Interface review of a minibinder against a Pseudomonas AraC effector-binding domain

The binder covered a glycine-rich helical surface, its neighbouring aromatic side chains, and a strand leading into an acidic loop. This surface belonged to an AraC effector-binding domain-containing protein from Pseudomonas, and the 71-residue minibinder met it mainly with its first two helices. All structures and outcomes described here were computed predictions, and none was measured.

Target sequence: MHDVKETHVAVFRVSGLKVRTRNTDESAPGRGKIGPMWGQFFGEGMYEKIPGKQVGSPVYGVYSAYESDADGLFDVSAAVATDGPAPGFESQVIQAGAYRVFEARGAMREAIIQTWQQIWSCFQQPGAPARAYATDFEAYVGDDLVLIHIGLLQEAAGVSRSSN

Starting binder sequence: MYTAEELLEKLMKYIKKLRDDPKYANPEIQDEINAYAFKLFMLKINGKPLSEEDKEEINKAVAEYAAYLSQ

The first step was R19→V in binder helix 1, and its predicted effect on binding, judged against the start, was a large improvement. The arginine had rested against target P36, whereas the valine touched both P36 and G39. Binder helix 2 also gained contacts with target P36, W38 and M108. A compact nonpolar side chain probably suited this shallow surface better than a long charged one. The change was carried forward.

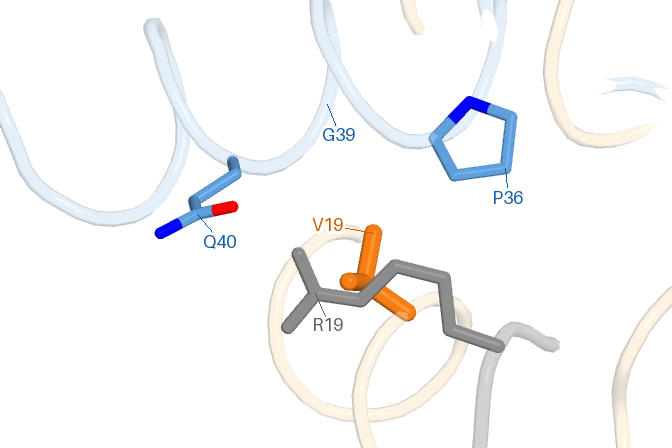
R19→V beside target P36, G39 and Q40, with the old side chain in gray, the new one in orange and target residues in blue. The close-ups each come from a single predicted structure, whose polar contacts are dashed; the text counts only contacts that most of the models share.

Put simply, F41→Y/M42→V in helix 2 was predicted to make the binder stick much more tightly. The tyrosine kept the ring's contacts with target F42 and Y47. The methionine had lain along target V141, G142 and D143, while the valine met Y140 and G142. Binder I15 and A37 also reached target F42, suggesting a closer overall fit, though neither change could be credited alone. Both entered the running best.

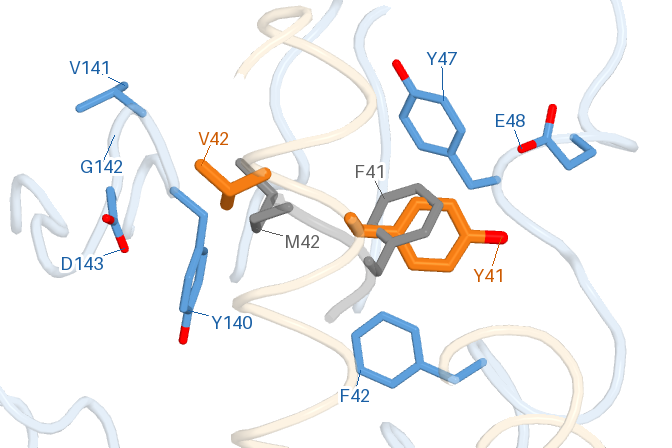
F41→Y/M42→V among target F42, Y47, Y140, G142 and D143.

If tested, D31→W/F38→Y in helix 2 was expected to come out far behind the running best. The tryptophan extended the aspartate's contact with target R109 to I34, G35 and W38. The tyrosine gave up target W38 and hydrogen-bonded to the G142 backbone, while binder K39 lost its salt bridge to target D143. The added bulk may have displaced the binder, and the pair was dropped.

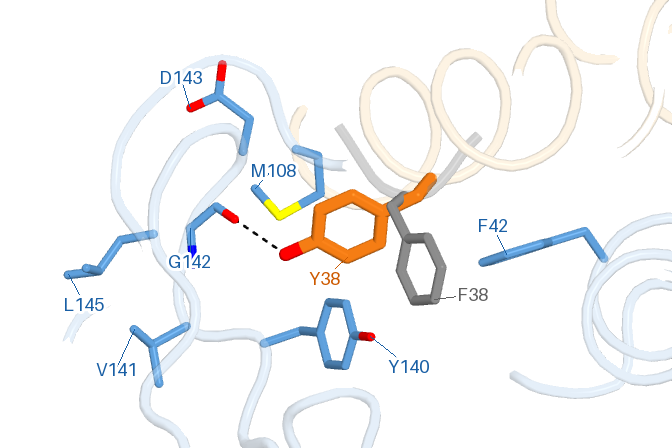
F38→Y near target F42, M108, Y140 and G142.

The E28→I/A35→L variant, also in helix 2, was predicted to bind about as well as the running best. The isoleucine lost the glutamate's glancing contact with target R109, while the leucine settled against target M108 and R109, which the alanine had only grazed. The extra packing brought no evident net benefit, and neither change was kept.

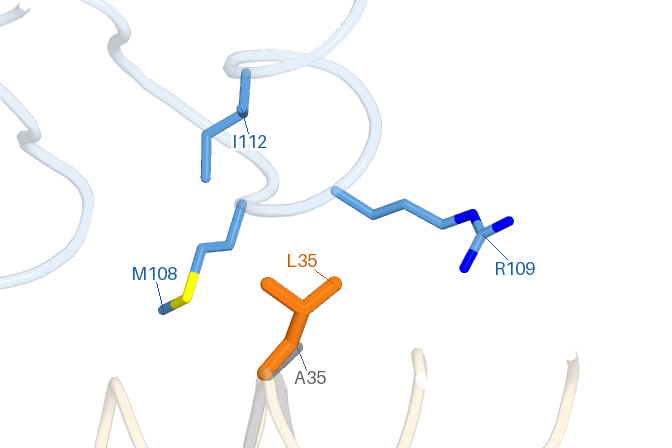
A35→L beside target M108, R109 and I112.

For F38→G/I45→A versus the running best, predicted binding strongly favored the running best. Binder F38 had nestled among target W38, F42, M108 and Y140, and binder I45 against target Y47 and G56. The variant could not be placed reliably. Stripping away nonpolar surface was a likely cause, and glycine may also have loosened helix 2.

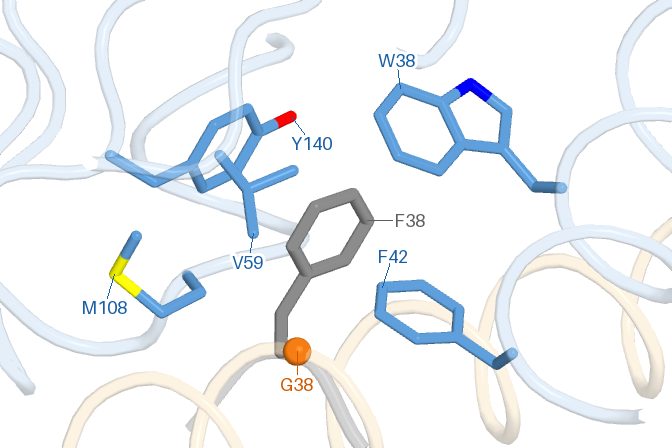
F38→G among target W38, F42, V59, M108 and Y140.

The computed effect of N46→R on binding, judged against the running best, was a large reduction. This helix 2 asparagine had hydrogen-bonded to the backbone of target V141, but the arginine merely brushed V141 and G142. Since the change came alone, it suggested that a short polar side chain reaching the strand's backbone mattered here.

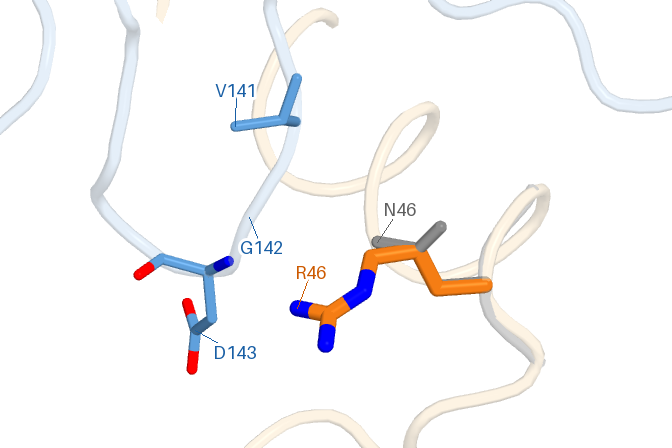
N46→R beside target V141, G142 and D143.

In short, N34→D/V42→S in helix 2 made the modelled binder hold much less tightly. The asparagine had hydrogen-bonded to the backbone of target G35 and leaned on W38, whereas the aspartate made only faint contacts. The serine kept target G142 but lost Y140. Aspartate cannot donate a hydrogen bond as an amide does, and serine offers little nonpolar surface, so either could have contributed.

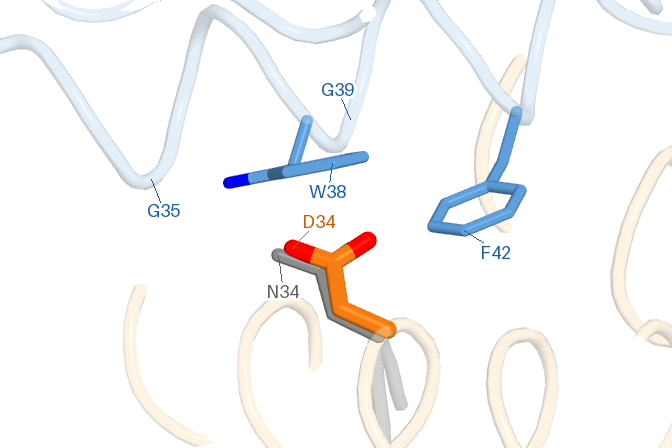
N34→D near target G35, W38, G39 and F42.

In a test, E32→D/I45→Q in helix 2 would be expected to finish behind the running best. The aspartate turned a marginal contact with target R109 into a salt bridge. The glutamine exchanged packing against target Y47 and G56 for a hydrogen bond to the S57 backbone. The new polar links apparently did not offset the losses, which included helix 1 contacts with target F42 and G43.

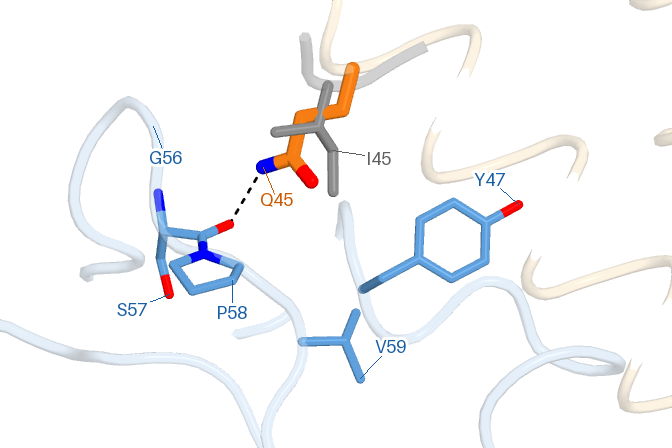
I45→Q beside target Y47, G56 and S57.

The V19→Y/Y41→D variant was predicted to bind far less tightly than the running best. Binder V19 had sat against target G39 and Q40, and binder Y41 against target F42 and Y47. No dependable arrangement emerged for the variant. Crowding at binder position 19 and a short, charged side chain facing the target's rings were both plausible causes.

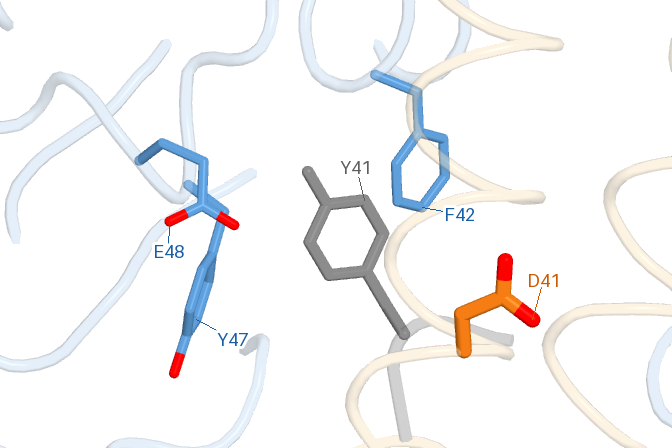
Y41→D, with the variant laid onto the earlier design's pose, near target F42, Y47 and E48.

Between A37→W and the running best, the predicted binding advantage lay heavily with the running best. The helix 2 alanine had touched target F42, and the tryptophan reached both F42 and G43. Binder I15 lost both those contacts and binder K16 lost target G43, suggesting that the rigid ring pushed helix 1 aside.

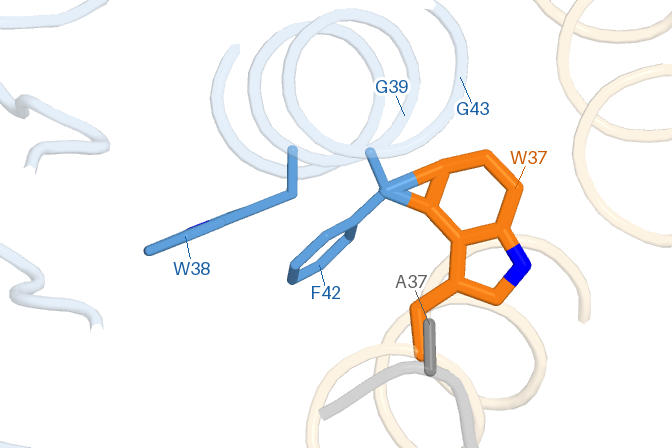
A37→W beside target W38, G39, F42 and G43.

The modelled effect of Q30→S/I45→W in helix 2 was a large reduction in binding. The serine lost the glutamine's contact with target G35. The tryptophan stayed against target Y47 and hydrogen-bonded to it, but left G56. Binder K39 also lost its salt bridges to target D143 and D144, perhaps because the helix shifted.

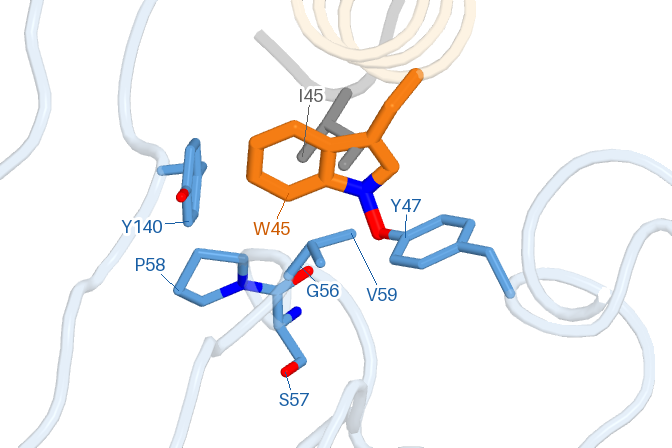
I45→W near target Y47, G56, V59 and Y140.

Put plainly, I15→L/A37→M was predicted to loosen the binder's hold greatly. In helix 1, the isoleucine had spanned target G39, F42 and G43, while the leucine retained only G39. The methionine touched target F42 as the alanine had, and the salt bridges from binder K39 disappeared. The two new side chains may have competed for room.

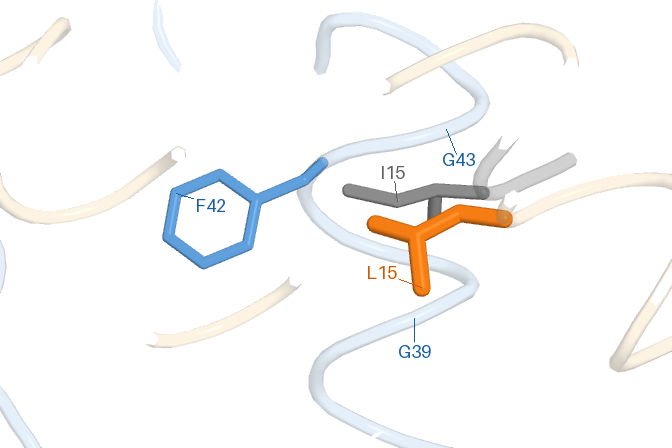
I15→L beside target G39, F42 and G43.

If tested, M12→W/K16→S in helix 1 was expected to fall far behind the running best. The methionine had skimmed target F42, G43 and G45, and the lysine had rested on G43. The variant had no trustworthy placement, so its contacts could not explain the result.

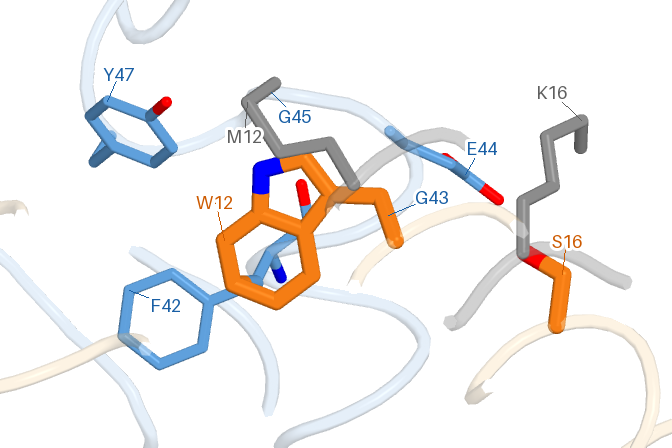
M12→W/K16→S near target F42, G43, E44 and G45.

The I15→A/F38→M variant was predicted to bind more tightly than the running best. The alanine kept target G39 but gave up F42 and G43. The methionine retained the phenylalanine's contacts with target W38, F42, M108 and Y140 and added V59. Binder M12 gained target F42, and binder V19 gained target P36. A smaller residue on helix 1 and a flexible one on helix 2 may together have eased the fit. Both were carried forward.

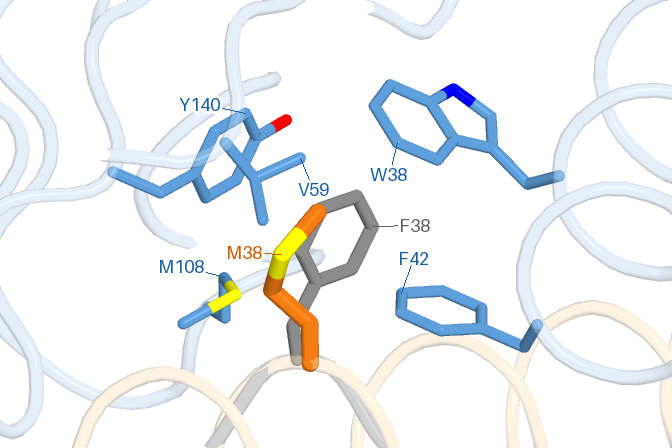
F38→M among target W38, F42, V59, M108 and Y140.

For N34→D/A37→Q against the new running best, computed binding favored the running best by a wide margin. The aspartate touched target W38 and F42 but lacked the asparagine's hydrogen bonds to the backbone of G35 and G39. The glutamine preserved the alanine's contact with target F42. Both variants containing N34→D thus fared badly, pointing to the lost amide without isolating it.

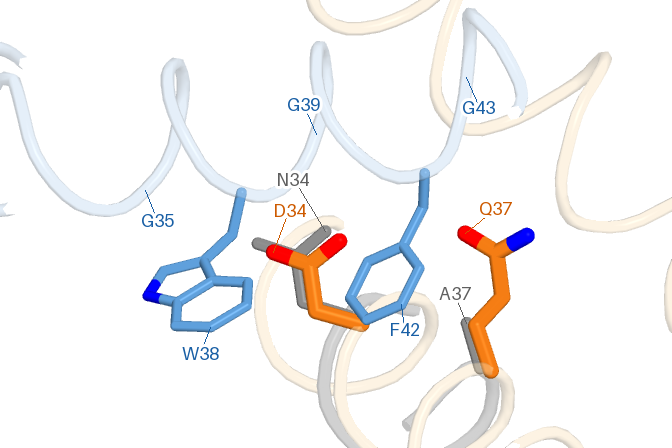
N34→D/A37→Q beside target G35, W38, G39 and F42.

The predicted effect of A25→R/Y41→E on binding was roughly neutral. Binder position 25, in a loop, made no lasting target contact with either side chain. The glutamate still lay against target F42 and Y47, but replaced the tyrosine's hydrogen bond to target E48 with a nearby like charge. The contacts did not explain why this was tolerated, and the pair was not kept.

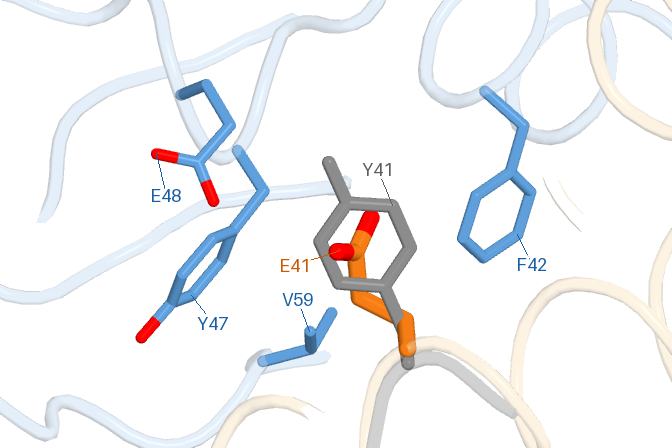
Y41→E near target F42, Y47, E48 and V59.

Simply put, A37→M left the modelled binder sticking about as before. Like the alanine, the methionine touched target F42, while binder M12 moved from target F42 to G43 and G45. The smaller binder A15 may have left room that L15 had not, although the earlier loss could also have come from the leucine itself. The change was not kept.

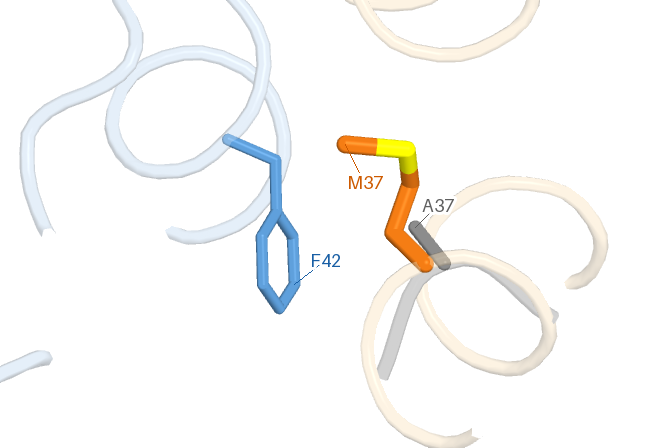
A37→M beside target F42.

The overall best design carried I15→A/R19→V/F38→M/F41→Y/M42→V. It was predicted to bind far better than the start, and its interface was modelled with confidence.

Final binder sequence: MYTAEELLEKLMKYAKKLVDDPKYANPEIQDEINAYAMKLYVLKINGKPLSEEDKEEINKAVAEYAAYLSQ

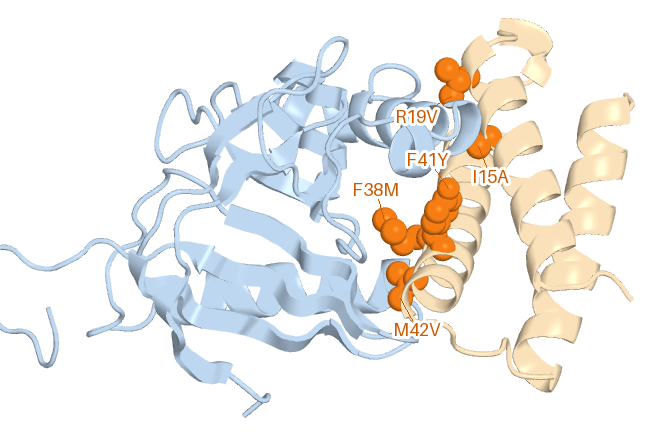
The whole final complex, with the target in pale blue, the binder in pale orange and side chains that differ from the start as orange spheres.

The predictions favored compact nonpolar side chains facing target P36 and G39: valine at binder position 19 and, as part of a pair, alanine at 15. At the centre, they favored a flexible hydrophobic residue at binder position 38, among the target's aromatic rings and M108. Binder V42 and I45 extended that packing to target Y140 and Y47, though these positions were only changed in pairs. Binder Y41 covered target F42 and Y47, but its ring did not appear essential. Asparagines at binder positions 34 and 46 supplied hydrogen bonds to the target backbone, and binder D31, K39 and K44 complemented target R109, D143/D144 and E48, respectively.

The predictions most clearly disfavored arginine at binder positions 19 and 46 and tryptophan at 37. Paired changes also argued, less specifically, against aspartate at binder position 34, glycine or tyrosine at 38, replacement of I45, and large rings at 12, 19 or 31. Overall, they favored side chains that let both helices lie close to the target, since a new contact often came at the expense of existing ones.